# Side-chain swaps in an antibody Fv against a bacterial toxin

The starting design was an antibody Fv whose heavy (VH) and light (VL) variable domains both sat against a bacterial toxin, or possibly one domain of it.

Toxin sequence: MRELHQPARKHYQRDRLDDKAVLHAAEHVLNSRPLDDEDDPRRWLMIGVDPAGRLLEVVSLIFDDGYELIIHAMKARSQHLTDL

Starting Fv: VH: DVQLQESGPSLVKPSQTLSLTCSVTGDSIIFQIWSWIRKFPGNRLEYMGYVAGIRNRGYNPSLKSRISITRDTSKNQYYLDLNSVTTEDTATYYCANYGPAYWGQGTLVTVSA VL: DIVLTQSPATLSVTPGNSVSLSCRASQSVSNYLHWYQQKSHESPRLLIKAASTRESGIPSRFSGSGSGTDFTLSINSVETEDFGMYFCQQLHTLLTTFGGGTKLEIK

The two are predicted to dock like this:
């Protein structure tokens, strides 16, 4: 189950990203990497594609039971796009 | 805002490689994934494939052995190469973004001896 | 791969009447489905995104509905500029696919 953290929603809406774009990107990931050591929940940085083809960077907490909480999203910064 | 323009030959002989360029203005191509789409005589659309980077390319299985989609970020361009063309590859070729609200004007490519 | 079947292949209509165009997916695509219009000698135009969200600038006589496998594009009171080809596209898979199209023509 994947949910949107409300503070994250408030932040990315200022960048003119809506919930549908962020959720689509989280389901269409081109690249991902962990941000923390083996914690539960583990934080993941993902580069995903929204419905228009924009590259978004999305940070999720992924719990051992499969629950996912998106805690950050924005239009991807160029530093995260060099290894695509 | 973002504009796309196809360029390349309008006539290609069978067995040759069709090479097209899409020039993108209004933003850097690094921030989206980009597509090639073609329309056949008879009005059928075919999604050919996409490029996001060296390691993130996807191709229609019907074209996989013949197609390459690449980009050059310094020129803000991306490219289609379709090898070993036949008359069945005659179509209007479009560059576009992914869920495409931005389309080039299209370029008709005829494959004929 | 996901196949999109559009029906009917051709739809003849008198301007002023309303029509519905069908797109059926071979497996669920959730709401990840777009509708396009393409007139002769033009690039396709995005009409509806995510099954039901009208793109900016698209007249309100166009609407989309459905989810999963069955999707409908509705045009209330067809106008003469509406004649042309209509396509659906699924974006559930990263390699997207298009339907075969419906031709809307004057009766």
């Amino acid at each position: 189950m994947r949910e949107l953290h409300q503070p994250a929603r408030k932040h990315y809406q200022r960048d003119r990203l809506d919930d549908k774009a962020v959720l689509h990107a989280a389901e269409h990931v081109l690249n991902s990497r962990p941000l923390d050591d083996e914690d539960d929940p583990r934080r993941w940085l993902m580069i995903g594609v929204d419905p228009a083809g924009r590259l978004l960077e999305v940070v999720s907490l992924i719990f051992d039971d499969g629950y996912e909480l998106i805690i950050h999203a924005m239009k991807a910064r160029s530093q995260h796009l060099t290894d695509l | 805002d973002v504009q796309l323009q196809e360029s390349g030959p309008s006539l290609v002989k069978p067995s040759q490689t069709l090479s097209l360029t899409c020039s993108v203005t209004g933003d850097s191509i690094i921030f989206q994934i980009w597509s090639w789409i073609r329309k056949f005589p008879g009005n059928r659309l075919e999604y050919m494939g996409y490029v996001a980077g060296i390691r993130n390319r996807g191709y229609n299985p019907s074209l996989k052995s013949r197609i390459s989609i690449t980009r050059d970020t310094s020129k803000n361009q991306y490219y289609l190469d379709l090898n070993s063309v036949t008359t069945e590859d005659t179509a209007t070729y479009y560059c576009a973004n992914y869920g495409p609200a931005y389309w080039g004007q299209g370029t008709l490519v005829t494959v004929s001896a | 791969d996901i196949v999109l079947t559009q029906s009917p292949a051709t739809l003849s209509v008198t301007p002023g009447n309303s029509v519905s165009l069908s797109c059926r997916a071979s497996q669920s695509v959730s709401n990840y489905l777009h509708w396009y219009q393409q007139k002769s000698h033009e690039s396709p135009r995005l009409l509806i995104k995510a099954a039901s969200t009208r793109e900016s600038g698209i007249p309100s006589r166009f609407s989309g509905s459905g989810s999963g496998t069955d999707f409908t594009l509705s045009i209330n009171s067809v106008e003469t500029e509406d004649f042309g080809m209509y396509f659906c596209q699924q974006l559930h898979t990263l390699l997207t696919t298009f339907g075969g199209g419906t031709k809307l023509e004057i009766k």

With each chain numbered sequentially, VH lay along the toxin's strand residues Val49 and Gly53 to Leu55 and reached its C-terminal Leu84. VL faced the helix bearing Lys20, His24 and Glu27. All structures and binding outcomes were computed, not measured. Each variant was built on, and compared with, the best design so far, called the template.

## Variant 1

Two swaps were made in VH, glycine 53 to leucine and glycine 99 to phenylalanine. Gly53 had grazed toxin Leu84, and Gly99 had formed a backbone hydrogen bond with toxin Pro51.

This binder was predicted to underperform the template by a wide margin and was dropped. No reliable pose emerged. Glycine fits tight spaces and unusual backbone angles, so either bulky replacement may have disrupted its loop.

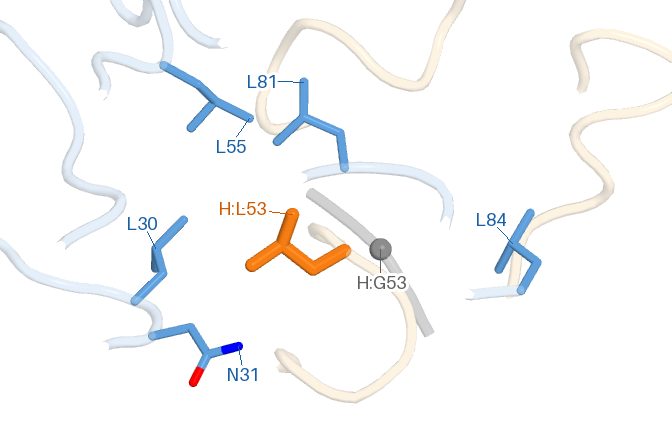
VH glycine 53 to leucine near toxin Leu55, Leu81 and Leu84, with the old side chain gray, the new one orange and toxin residues blue. Only one of the repeated predictions is pictured each time, with dashes for its possible hydrogen bonds; some don't hold up in repeat predictions, and the text doesn't count them.

## Variant 2

The swap was VH arginine 55 to tyrosine. Arg55 had packed against toxin Asp83 and Leu84 and hydrogen-bonded to the backbone of both.

With tyrosine, the binder's predicted affinity ranked alongside that of the template, which stayed. Tyr55 lost Asp83 but kept both Leu84 contacts, while VL Leu91 picked up toxin Pro51. The arginine side chain appeared replaceable.

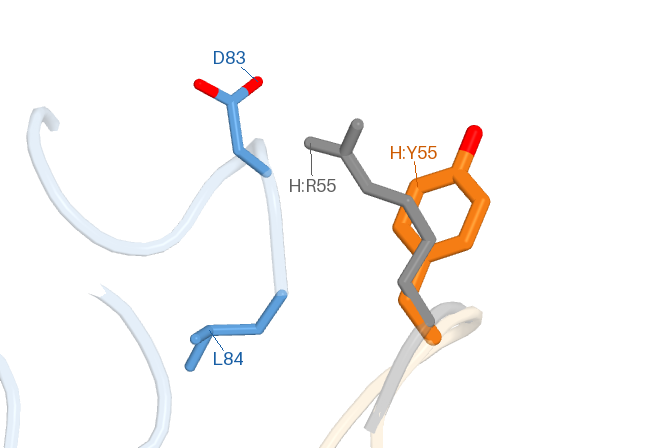
VH arginine 55 to tyrosine beside toxin Asp83 and Leu84.

## Variant 3

VH asparagine 97 to tyrosine replaced a residue that had hydrogen-bonded to the backbone of toxin Ala52.

Binding was predicted to fall sharply, and the swap was discarded. The complex could not be modelled with confidence. A large ring probably could not fit where the compact amide had met the toxin's loop.

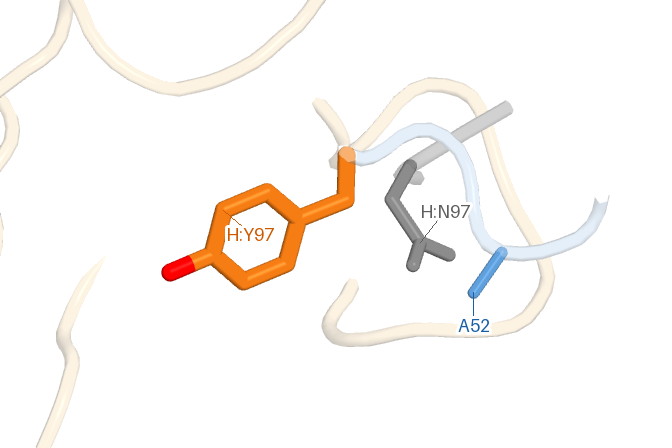
VH asparagine 97 to tyrosine beside toxin Ala52.

## Variant 4

The swap was VH isoleucine 33 to valine. Ile33 had packed on toxin Val49 and shared a backbone hydrogen bond with toxin Gly53.

The change was affinity-enhancing in the model and became the template. Val33 kept both interactions and added toxin Leu55, although VH Gln32 lost toxin Arg54 and VL Leu94 lost Val49. Being one carbon smaller, valine may have settled more snugly against these hydrophobic strand residues.

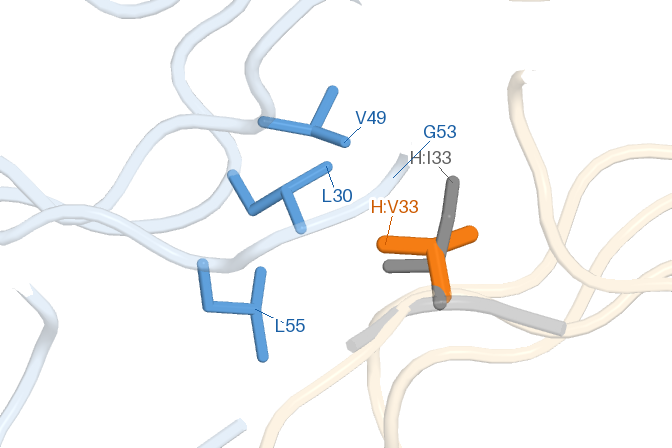
VH isoleucine 33 to valine among toxin Leu30, Val49, Gly53 and Leu55.

## Variant 5

VH glutamine 32 to tyrosine altered a residue that had packed only against toxin Gly53.

The resulting binder was predicted to outperform the template and replaced it. Tyr32 covered both Gly53 and Arg54 of the toxin. A flat ring can lie over glycine's exposed backbone and along an arginine side chain, which plausibly explained the gain.

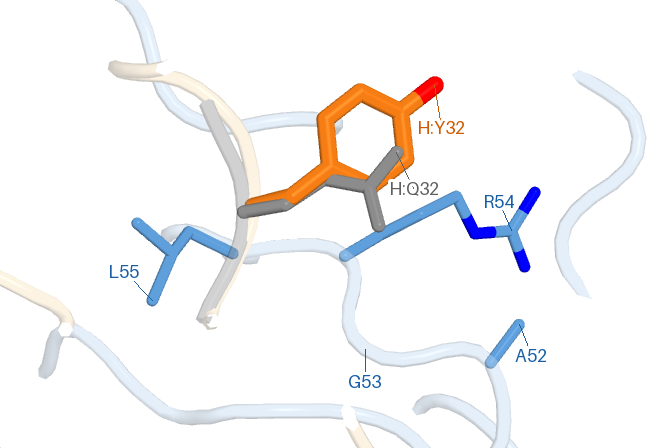
VH glutamine 32 to tyrosine beside toxin Gly53 and Arg54.

## Variant 6

Two swaps were made in VL, tyrosine 32 to tryptophan and serine 52 to aspartate. Tyr32 had rested on toxin His24, Glu27 and His28, while Ser52 had only brushed toxin Lys20.

With both, the binder ranked above the template in predicted binding, and both were carried forward. Trp32 left His28 but spanned toxin Lys20, Leu23, His24, Glu27 and Pro51, hydrogen-bonding to Glu27. Asp52 formed a salt bridge with Lys20, which VL Ala50 now also engaged. Broader packing, charge pairing or both could have been responsible.

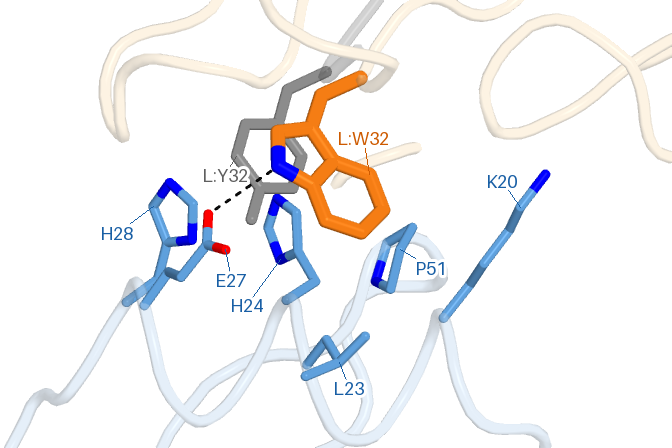
VL tyrosine 32 to tryptophan among toxin Lys20, Leu23, His24, Glu27, His28 and Pro51.

## Variant 7

The swap was VH isoleucine 54 to tyrosine. Ile54 had met toxin Leu84 through a backbone hydrogen bond.

Predicted binding stayed flat, so isoleucine was retained. Tyr54 made the same bond and nothing more, suggesting that its ring found no useful surface.

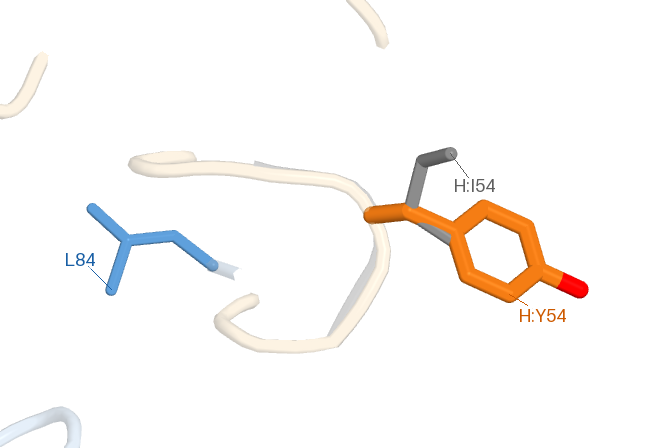
VH isoleucine 54 to tyrosine beside toxin Leu84.

## Variant 8

VH tyrosine 98 to tryptophan enlarged a residue that had packed on toxin Val49 and Gly53 and made a backbone hydrogen bond with the latter.

The swap was computed to be affinity-neutral and was not adopted. Trp98 kept these contacts and reached toxin His24, but VL Leu94 lost toxin His28. The gain and loss may have cancelled.

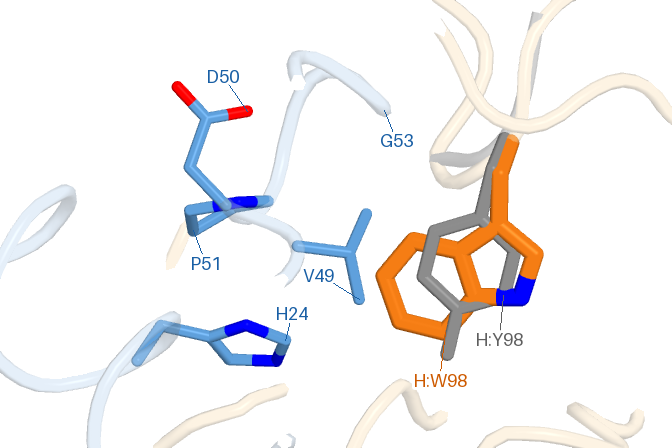
VH tyrosine 98 to tryptophan near toxin His24, Val49 and Gly53.

## Variant 9

VH isoleucine 54 to glycine was combined with VH tyrosine 98 to tryptophan. The old residues had contacted toxin Leu84 and the Val49 and Gly53 patch, respectively.

This binder was predicted to underperform the template and was set aside. Trp98 behaved as before and Gly54 kept its backbone bond, but VH Arg55 lost its own to Leu84. Because Trp98 alone had been neutral, glycine was the likelier cause, perhaps by loosening a loop that isoleucine or tyrosine held steady.

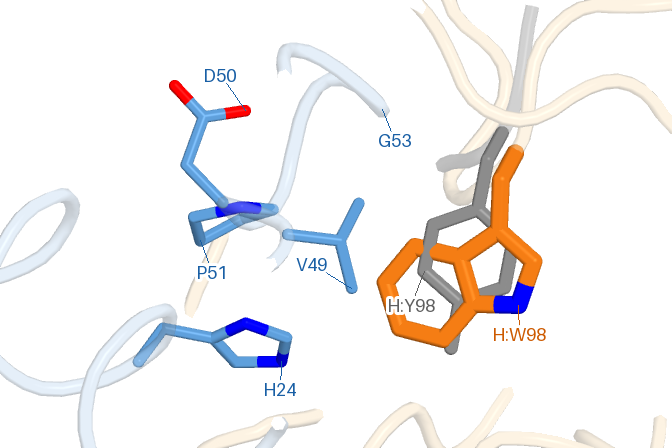
VH tyrosine 98 to tryptophan near toxin His24, Val49, Pro51 and Gly53.

## Variant 10

The swap was VH tyrosine 32 to tryptophan, where tyrosine had covered toxin Gly53 and Arg54.

The modelled binder ranked level with the template, and tyrosine stayed. Trp32 covered the same pair. VH Asp27 gained a salt bridge with Arg54, while VH Tyr98 lost its backbone bond to Gly53. Either aromatic ring seemed sufficient.

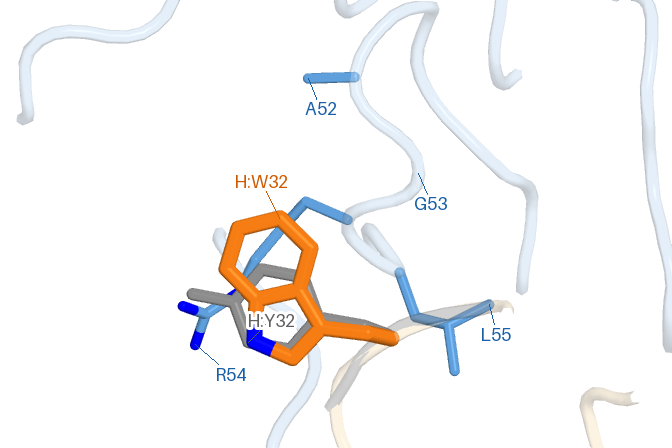
VH tyrosine 32 to tryptophan beside toxin Gly53 and Arg54.

## Variant 11

VL aspartate 52 to asparagine removed the charge that had paired with toxin Lys20.

Binding was expected to remain about the same, and the template kept aspartate. Asn52 hydrogen-bonded to Lys20, although VH Tyr98 again lost its backbone bond. A neutral polar partner apparently served this lysine about as well as an acid.

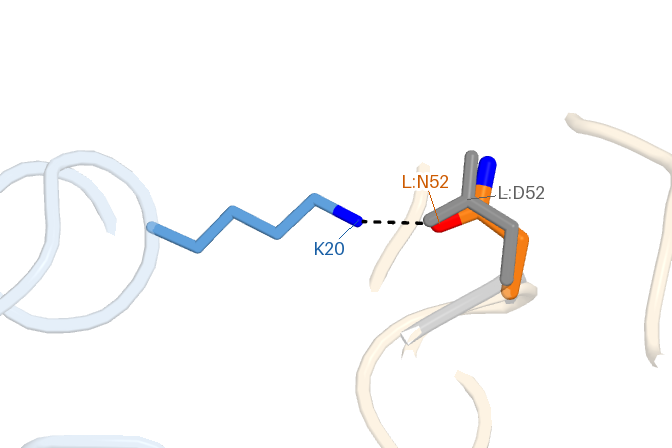
VL aspartate 52 to asparagine beside toxin Lys20.

## Variant 12

The swaps were VH tyrosine 32 to glutamine and VH asparagine 56 to tryptophan. Tyr32 had packed on toxin Gly53 and Arg54, and Asn56 on toxin Leu30.

Together they were predicted to reduce affinity, and neither was kept. Gln32 retained both contacts and Trp56 added toxin Leu84, but VH Val33 lost toxin Leu55 and VH Tyr98 lost its backbone bond. Variant 5 suggested a cost for removing the ring, while the effect of Trp56 remained unresolved.

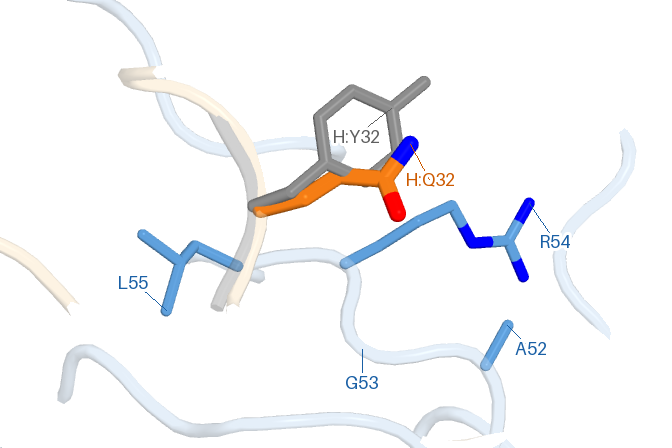
VH tyrosine 32 to glutamine beside toxin Gly53 and Arg54.

## Variant 13

VH phenylalanine 31 to alanine shortened a residue that had packed on toxin Ser78 and Leu81 and formed a backbone hydrogen bond with toxin Leu55.

The alanine binder fell short of the template in predicted binding and was dropped. The backbone bond survived, but both packing contacts vanished, implying that the ring's fit against this helix mattered.

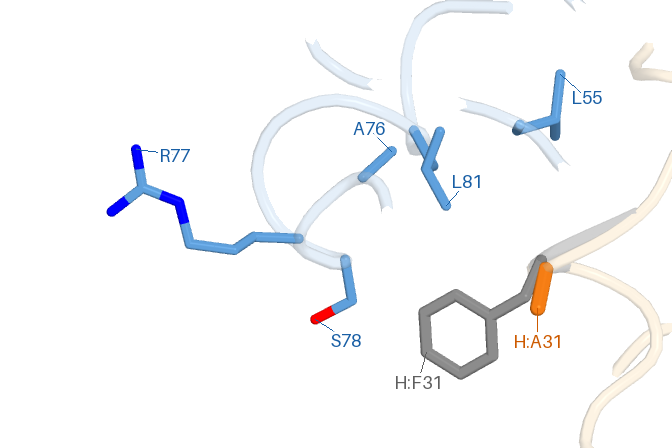
VH phenylalanine 31 to alanine near toxin Leu55, Ser78 and Leu81.

## Variant 14

VH tyrosine 32 to glutamine was paired with VL tryptophan 32 to tyrosine. The former had covered toxin Gly53 and Arg54, and the latter had stretched from the toxin's Lys20 helix to Pro51.

With both reversions, predicted affinity ranked below that of the template, which stood. VH Gln32 lost Arg54. VL Tyr32 regained toxin His28 but gave up Lys20, Leu23 and Pro51, and VH Tyr98 and VL Ala50 each lost a hydrogen bond. Reduced aromatic coverage was a plausible cause, though the two swaps could not be separated.

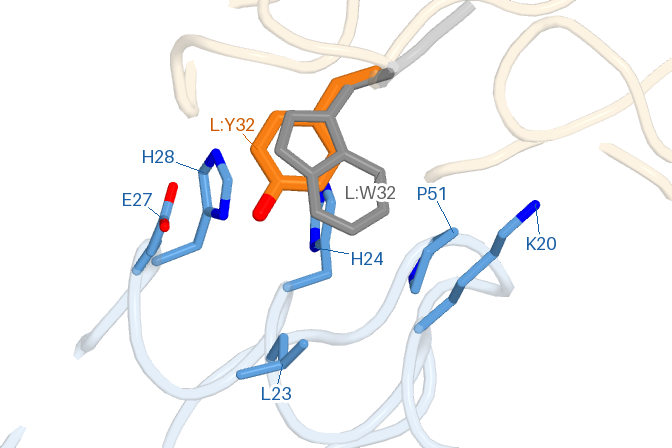
VL tryptophan 32 to tyrosine among toxin Lys20, Leu23, His24, Glu27, His28 and Pro51.

## Variant 15

The swap was VH glycine 53 to alanine, where glycine had only grazed toxin Leu84.

Binding was predicted to go down, so glycine remained. Ala53 just reached toxin Leu55, and VH Arg55 lost its backbone bond to Leu84. Even a methyl group seemed to disturb this loop, consistent with variant 1.

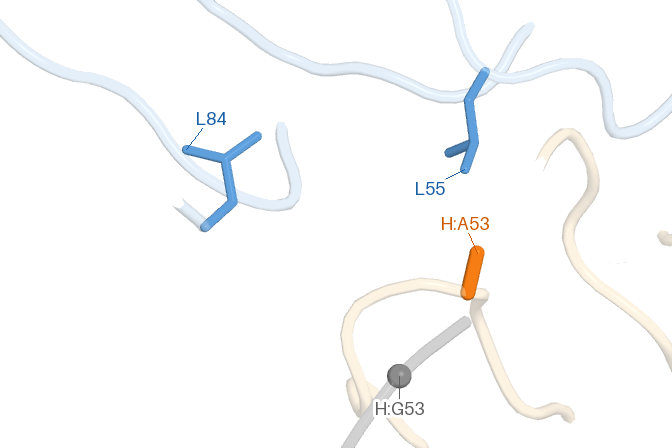
VH glycine 53 to alanine near toxin Leu55 and Leu84.

## The final design and the toxin's preferences

The best design was variant 6, carrying VH Tyr32 and Val33 with VL Trp32 and Asp52. Its interface was modelled with confidence, and its predicted binding far exceeded that of the starting design.

Final Fv: VH: DVQLQESGPSLVKPSQTLSLTCSVTGDSIIFYVWSWIRKFPGNRLEYMGYVAGIRNRGYNPSLKSRISITRDTSKNQYYLDLNSVTTEDTATYYCANYGPAYWGQGTLVTVSA VL: DIVLTQSPATLSVTPGNSVSLSCRASQSVSNWLHWYQQKSHESPRLLIKAADTRESGIPSRFSGSGSGTDFTLSINSVETEDFGMYFCQQLHTLLTTFGGGTKLEIK

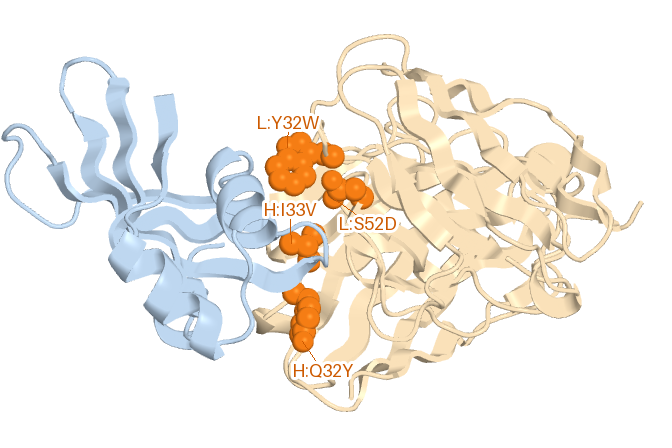
The final complex, with the toxin pale blue, the Fv pale orange and side chains that differ from the start as orange spheres.

The predictions favored aromatic rings at VH 31, against toxin Ser78 and Leu81, and at VH 32, over toxin Gly53 and Arg54, followed by a compact valine at VH 33 against toxin Val49 and Leu55. Either tyrosine or tryptophan served at VH 32 and VH 98. In VL, they favored tryptophan at 32 across the toxin's helix together with aspartate or asparagine at 52 facing Lys20, although tryptophan's own contribution was never isolated.

They also favored keeping VH Gly53 and the small polar VH Asn97, and preserving the backbone bonds from VH 54 and 55 to toxin Leu84, where tyrosine was tolerated at either position. The changes to avoid were added bulk at VH 53 or 97, loss of the ring at VH 31 or 32, and probably glycine at VH 54.